# Tuning a minibinder against an IclR family regulator

The surface this binder covered, on an IclR family transcriptional regulator from Gammaproteobacteria, was a patchwork of loops, short strands and helix edges, with oily patches set among charged side chains. The 68-residue minibinder met it with two helices and a C-terminal loop rich in aromatic residues.

Target sequence: MKATQRGIQSVEVAGQILQTVVAQARPLTLKEIAELVDTPAAQVFTYLVSLTRVGLLKRNPFTQEFEPGPLSFRLGVAALHNLPKVREAMPVADELGRRLGLNVFLAVWSRHGPTVVRYIEHGMVLNIGFRLGTIMSLTRTATGRLFSAFQPQALCEEVIANQTFTRDSLDAFRSGQFQQDLTEIRAQRLSMALGYPTPSVSAFSAPIFDAEGRLLLALSVFSSATSFDEGRIAEVTEAIRLAADGLSAQP

Starting binder: SLTREEKDDRRDALFRKYQAKEYREYAAALKAGASEEELFGIGQRVMREFREALREERLLFPFNYFFF

A model of the two together, with the target as the first chain:
């Protein structure tokens, strides 16, 4: 038996291509995909042939652009069926966001970190980059800091060590101040980012737990930082905690 | 031919540069009495500039990351 890792490299490369297509949220040409994955077009082409053949991608014959295919759609539907707490949480999140006039989202833990699986706009809209599948920084966002507080620390460090983008710093994660912040988040069952890491946005996140006390979801709201005076912060804090507690499973 | 670590260090440097730019521009706009929409829009514009800087240096992500 070999002692080395036994993954299939070509499947992992195909996965990177699929992640790129999802992240750009529009049809992409071969050239665009090759540039984004930093791989020669000839090599990428062979992956696109196979991905199209199996139905994970489809090629528009008129534009020569690639987008998710029928197998990707079926995988997404199947995956959503396996997240019953997300389905239960969606109407509660929608009501919360509508009542408060705030953008609202749900995030789950994934191998790449906290990942947005539902987003509903009721407040001032972010025009760039925020959508289903967005990965939230573990140290720099209200949602990510919530996951950092409630996920196993070794799991968080593993994610940080293996991220390839806008990396959270292991030094920042391990710092005394950050760990003290996580202790407060655990005690309050709330994570806030008030005009940080961007001065234009404030965000709040509260945990939804399973019966074993494990974090299932983050329920998060955000809007323009100027929307939040002291009284508004108190109102939002109470409302989001109550909604998240109501969605949490009882022991 | 940068290593993964060198690419990630450069990405972090760019993030810090554009974060500092956003804070400076936001503070100046706030002092000048900019509207809520204008203040919010600063973040949107600086995020686009950050992404373009990543593209120019061939440091784009295959994932969609966000900062809040």
């Amino acid at each position: 038996m070999k002692a080395t890792q036994r993954g299939i490299q070509s499947v992992e490369v195909a996965g990177q291509i699929l992640q790129t297509v999802v992240a750009q949220a529009r049809p992409l040409t071969l050239k665009e995909i090759a540039e984004l994955v930093d791989t020669p077009a000839a090599q990428v082409f062979t992956y696109l042939v196979s991905l199209t053949r199996v139905g994970l991608l489809k090629r528009n014959p008129f534009t020569q652009e690639f987008e998710p295919g029928p197998l990707s759609f079926r995988l997404g539907v199947a995956a959503l069926h396996n997240l019953p707490k997300v389905r239960e949480a969606m109407p509660v999140a929608d009501e919360l966001g509508r009542r408060l006039g705030l953008n609202v989202f749900l995030a789950v833990w994934s191998r790449h970190g906290p990942t947005v699986v539902r987003y509903i706009e009721h407040g001032m809209v972010l025009n760039i980059g925020f959508r289903l599948g967005t990965i939230m920084s573990l140290t720099r966002t209200a949602t990510g800091r919530l996951f950092s507080a409630f996920q196993p620390q070794a799991l968080c460090e593993e994610v940080i060590a293996n991220q390839t983008f806008t990396r959270d710093s292991l030094d920042a994660f391990r710092s005394g101040q950050f760990q003290q912040d996580l202790t407060e988040i655990r005690a309050q069952r709330l994570s806030m980012a008030l005009g940080y890491p961007t001065p234009s946005v404030s965000a709040f996140s509260a945990p939804i737990f399973d019966a074993e006390g494990r974090l299932l979801l983050a329920l998060s709201v955000f809007s323009s930082a100027t929307s939040f005076d002291e009284g508004r912060i108190a109102e939002v804090t109470e409302a989001i905690r109550l909604a998240a507690d109501g969605l949490s499973a009882q022991p | 031919s940068l290593t993964r670590e060198e690419k990630d260090d450069r990405r972090d440097a760019l993030f810090r540069k554009y974060q500092a730019k956003e804070y400076r521009e936001y503070a100046a706009a706030l002092k000048a009495g900019a509207s809520e929409e204008e203040l919010f829009g600063i973040g949107q514009r600086v995020m686009r500039e950050f992404r373009e800087a990543l593209r120019e240096e061939r440091l784009l992500f295959p994932f969609n990351y966000f900062f809040f």

All structures and binding effects here were computed, and would need confirming by experiment. Each mutant was built on the current lead, the best design up to that point, and compared with it.

## 1. P62T/Y65K

After P62T/Y65K in the binder's terminal loop, predicted affinity was level with the starting design's. T62 settled against the target's T20, which proline had only brushed. Y65 had touched the target's I135, Q163, F165 and T166, whereas K65 lay against G129 and T134. Gains and losses may have cancelled.

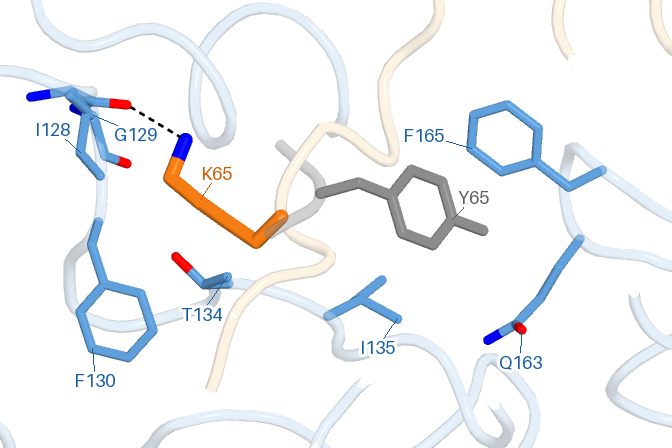
Y65K near the target's T134, I135 and F165, with the old side chain gray, the new one orange and target residues blue. Only one of the repeated predictions is pictured each time, with dashes for its possible hydrogen bonds; the text goes by what most predictions agree on, which may be fewer bonds.

## 2. Y23W

With Y23W in helix 1, affinity was expected to stay put. Tyrosine had hydrogen-bonded to the target's G195 backbone and covered P197 through P199. Tryptophan bonded to the P197 backbone instead and kept P199, so either ring seemed to suit this proline-rich loop.

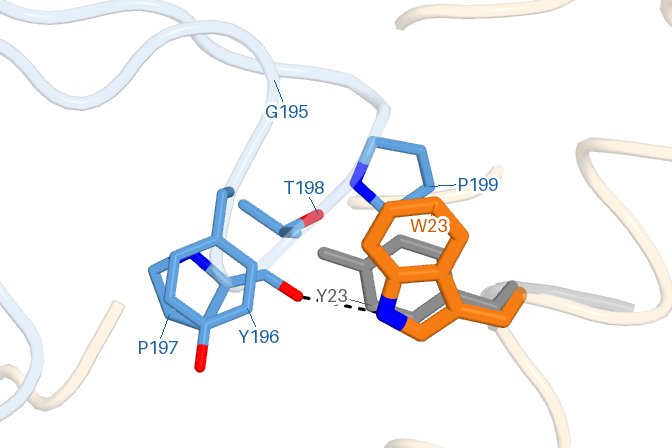
Y23W beside the target's G195, P197 and P199.

## 3. Y65M

Consider Y65M, in the terminal loop: it raised predicted affinity and became the current lead. Methionine gave up tyrosine's hydrogen bond to the target's Q163 but nestled among I135, S137 and Q163. A flexible side chain may have fitted there more easily than a rigid ring.

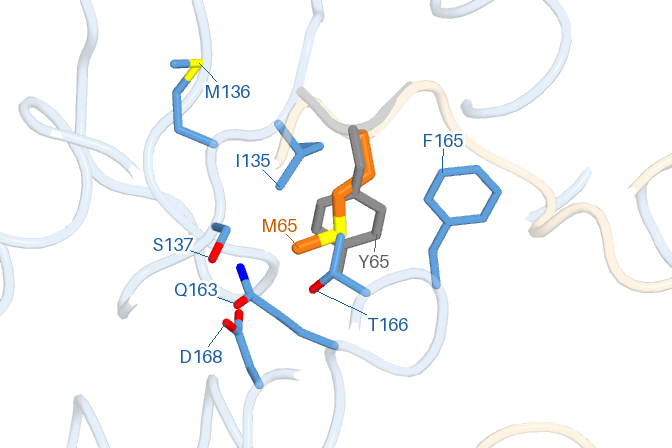
Y65M with the target's I135, S137 and Q163.

## 4. Y26H

When Y26H was introduced into helix 1, modelled binding held steady. Tyrosine had rested on the target's P199 and S200. The smaller histidine kept P199 and hydrogen-bonded to its backbone, apparently an even trade.

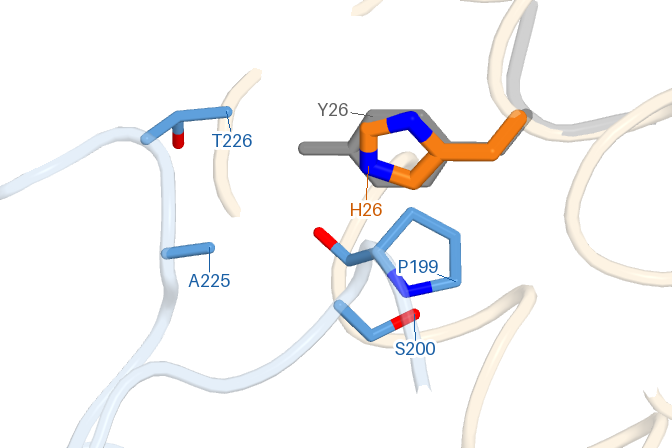
Y26H next to the target's P199 and S200.

## 5. D12L/G43H

Per the model, D12L/G43H enhanced recognition of the target, and both mutations were carried forward. In helix 1, L12 exchanged aspartate's salt bridge to the target's R140 for contact with F165 and D168. In helix 2, where glycine had hardly reached the target's S200, H43 leaned on it and hydrogen-bonded to T198. Covering an aromatic ring and filling a gap could both have helped, but neither mutation was tested alone.

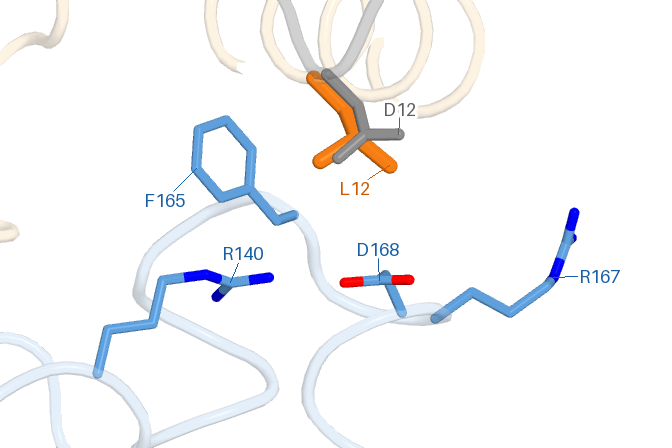
D12L among the target's R140, F165 and D168.

## 6. F66Q/F67E

Judged against the current lead, the F66Q/F67E mutant had a far looser predicted hold. In the terminal loop, Q66 preserved the backbone hydrogen bonds to the target's I135 and S137 but lost T134. E67 gained a salt bridge to the target's R140 while losing S137 and T164. The new charge pair probably could not repay the removal of two hydrophobic rings.

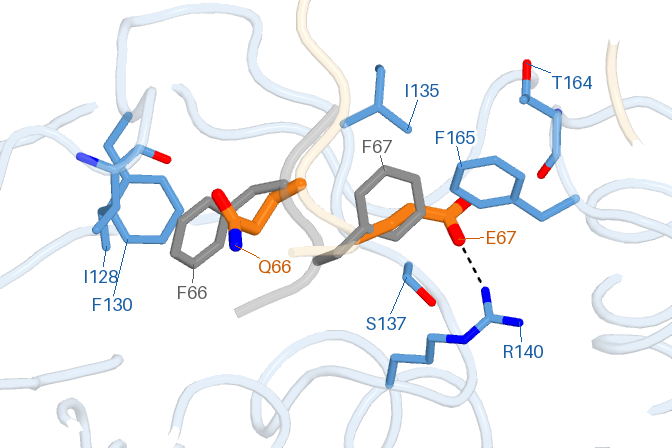
F66Q/F67E with the target's F130, R140 and F165.

## 7. F68S

After F68S, at the binder's very end, predicted affinity fell sharply. Phenylalanine had lain against the target's P197 and T198, and with serine the model could not place the binder reliably. That suggested the ring was an anchor that a small polar group could not replace.

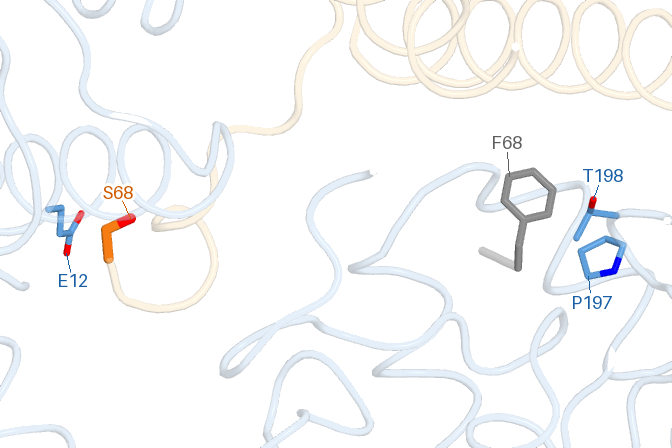
F68S laid onto the earlier design's pose, near the target's P197 and T198.

## 8. N64F

With N64F in the terminal loop, expected affinity scarcely moved. Asparagine had hydrogen-bonded to the target's G129 backbone and to T134. Phenylalanine retained only the main-chain pairing with the target's I135, which may have mattered more than the side chain.

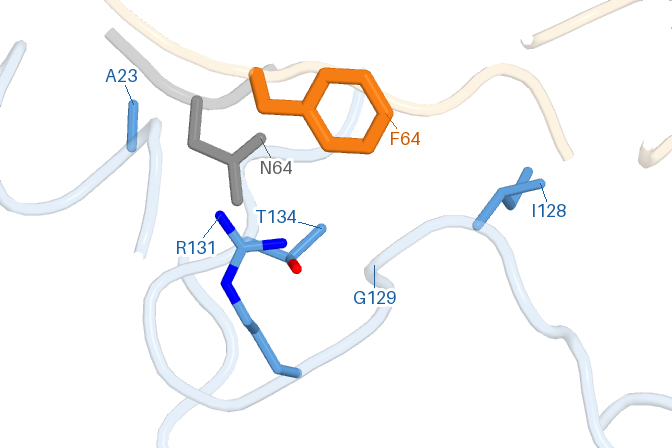
N64F near the target's G129 and T134.

## 9. R4F/M65N

Next came R4F/M65N, which neither raised nor lowered predicted affinity. In helix 1, F4 lost arginine's hydrogen bond to the target's A161 backbone and found no lasting partner. In the loop, N65 traded methionine's packing for contact with the target's M136 and backbone bonds to I135 and S137. Position 65 evidently had more than one workable arrangement.

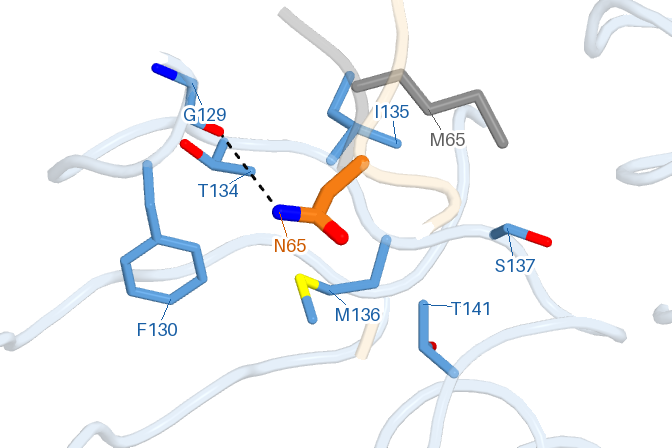
M65N alongside the target's I135, M136 and S137.

## 10. E37L/L60M

Introducing E37L/L60M left modelled binding steady. In helix 2, E37 had only grazed the target's M124, and leucine made no persistent contact. In the loop, M60 met the target's L36 just as leucine had, one oily side chain standing in for another.

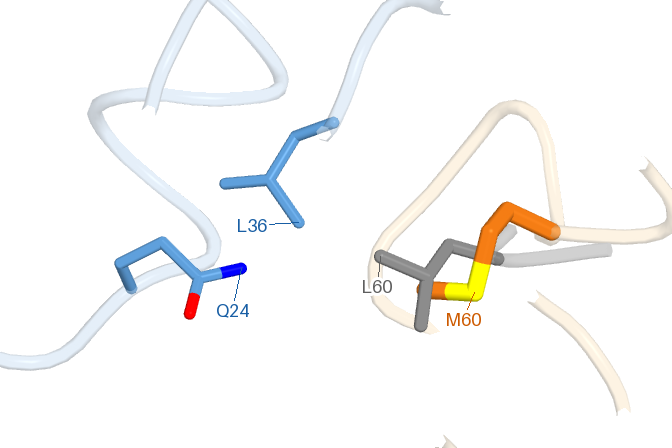
L60M with the target's Q24 and L36.

## 11. Q44E

According to the model, Q44E in helix 2 improved recognition, making this the current lead. Glutamine had been only skimming the target's V125 through N127. Glutamate hydrogen-bonded to the N127 backbone and pressed against N127 and I128, while the binder's R51 gained a bond to the I128 backbone. A carboxylate is a strong acceptor for backbone NH groups, which may explain the gain.

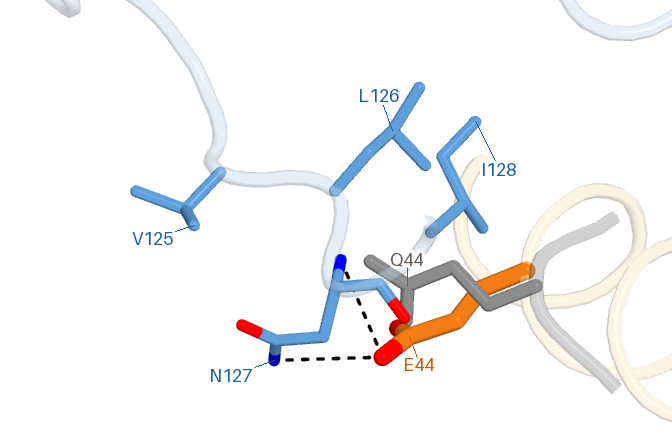
Q44E against the target's N127 and I128.

## 12. L30K

Beside the current lead, the L30K mutant's predicted grip was neither firmer nor looser. This helix 1 position had no sustained target contact with either residue, which was probably why the charge was tolerated.

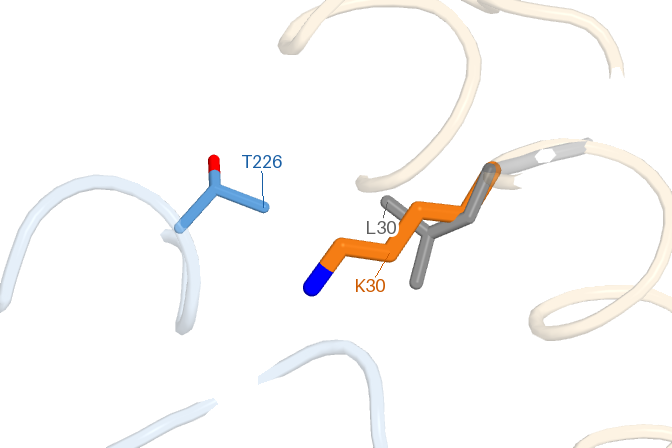
L30K and the target's T226.

## 13. F15Y

After F15Y in helix 1, computed affinity matched the current lead's. Both rings sat against the target's R140 and F165, and the added hydroxyl brought no apparent benefit.

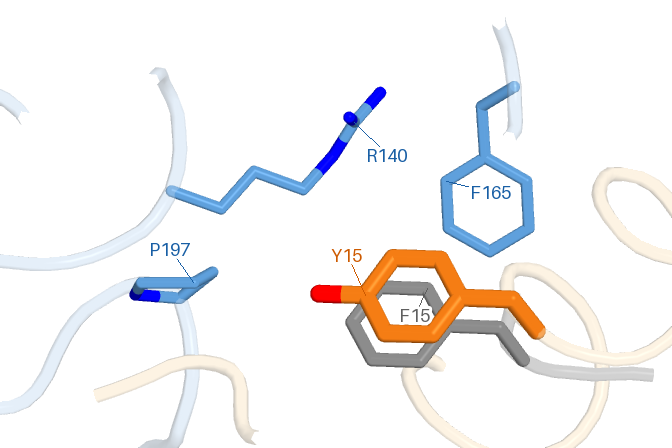
F15Y by the target's R140 and F165.

## 14. L12E/F66E

With L12E/F66E, affinity was predicted to decrease. In helix 1, E12 formed a salt bridge with the target's R140 but brought negative charge close to D168. In the loop, E66 kept its backbone bonds yet lost phenylalanine's contact with the target's I128 and G129. Repulsion, poorer hydrophobic cover or both could have been responsible.

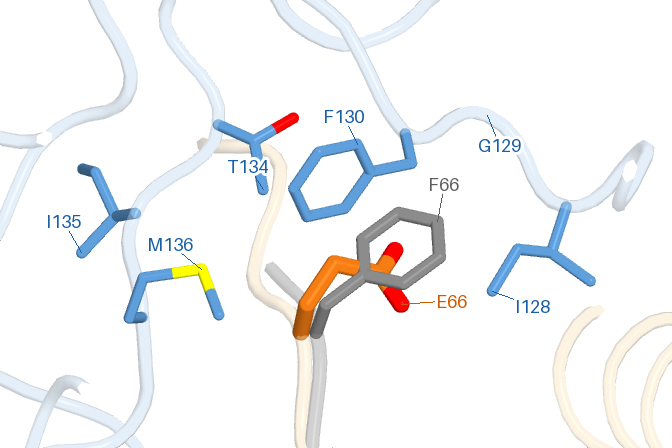
F66E near the target's I128, G129 and F130.

## 15. Y23W/F66P

Consider Y23W/F66P, in helix 1 and the loop: predicted affinity dropped steeply, and no dependable binding geometry emerged. Y23W alone had been tolerated in the starting design, so suspicion fell on proline. It lacks both the ring that had covered the target's I128 and F130 and the backbone NH that helps pair with a strand.

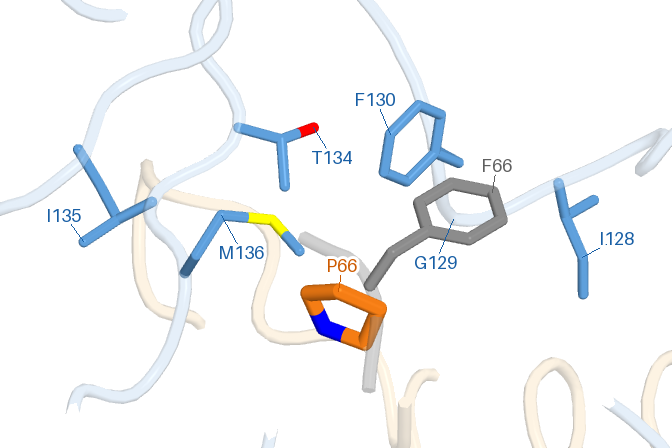
F66P with the target's I128, F130 and I135.

## 16. Y26N/F40L

When Y26N/F40L was introduced, modelled binding stayed about the same. In helix 1, N26 held on to the target's P199 but not S200. In helix 2, L40 still reached the target's M124, L126 and S224, though no longer V201 or S223. A smaller hydrophobic residue seemed adequate for this patch.

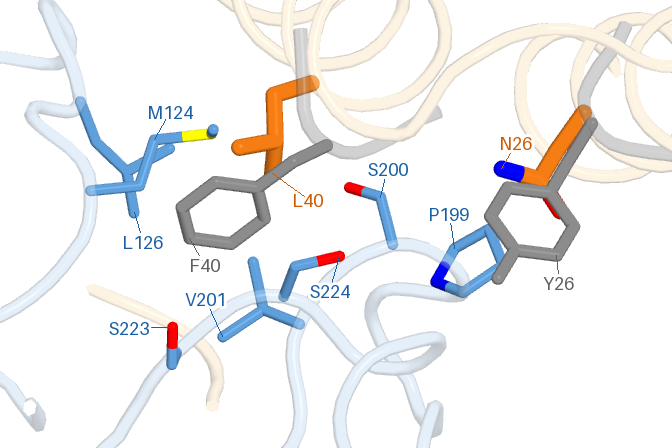
Y26N/F40L with the target's M124, L126 and P199.

## 17. L12M/Y26M

Per the model, L12M/Y26M in helix 1 severely impaired recognition. Both methionines kept their predecessors' target partners, F165 and D168 for M12 and P199 and S200 for M26, so their own contacts did not explain the drop. Nearby, the binder's E22 and Y23 lost hydrogen bonds to the target's T198 and G195, hinting at a shifted helix.

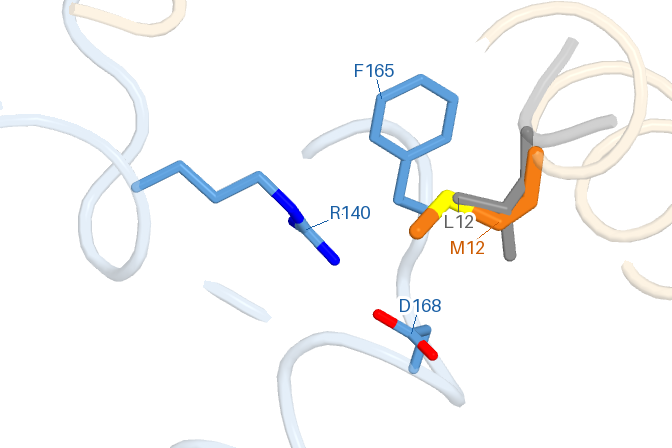
L12M beside the target's F165 and D168.

## 18. F63L

Against the current lead, the F63L mutant's predicted hold was essentially unchanged. This loop residue kept the target's H112 and exchanged I135 and Q163 for Q19, suggesting that a ring was optional here.

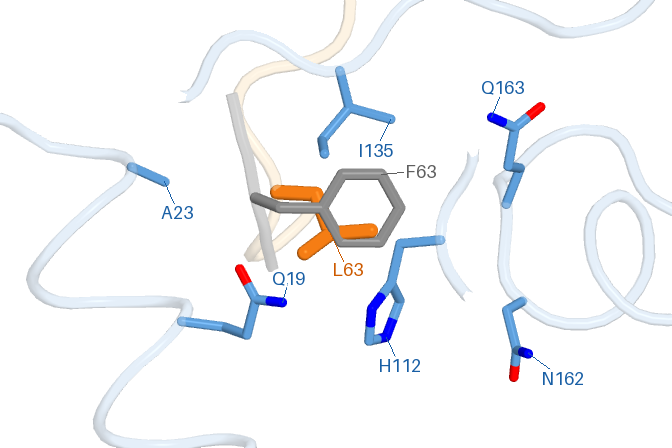
F63L among the target's Q19, H112 and I135.

## The final design and what this target wants

The best design overall combined D12L, G43H, Q44E and Y65M. It was predicted to bind far better than the start, with a confidently modelled interface.

Final binder: SLTREEKDDRRLALFRKYQAKEYREYAAALKAGASEEELFGIHERVMREFREALREERLLFPFNMFFF

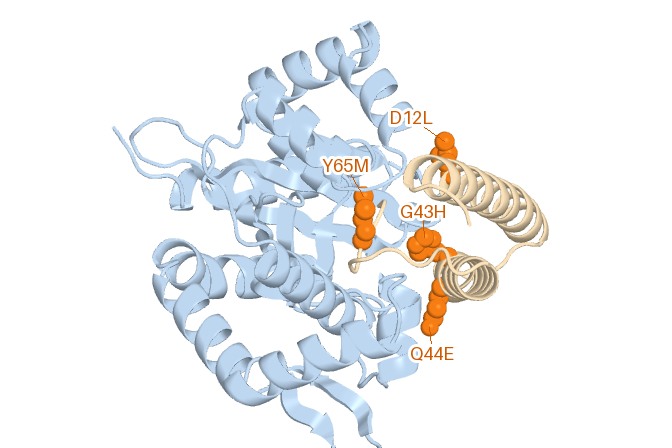
The final complex, with the target pale blue, the binder pale orange and the side chains that differ from the start as orange spheres.

The predictions favored an aromatic tail. The binder's F66 paired its backbone with the target's I135 and S137, F67 covered F165, and F68 ended up against I128, F130, V201 and F222. Every mutant that altered these rings fared worse, though only F68 was tested alone. Just before them, methionine was preferred to tyrosine at binder position 65, and asparagine appeared workable too.

On the helices, the predictions favored leucine at 12 together with histidine at 43, facing the target's F165 and T198 respectively, and glutamate at 44 for the target's N127 backbone. Binder positions 15 and 23 accepted other aromatics, and 40 and 63 accepted leucine. The changes to avoid were polar residues or proline in place of the last three phenylalanines, even when a salt bridge resulted, and the pairing of methionines at 12 and 26.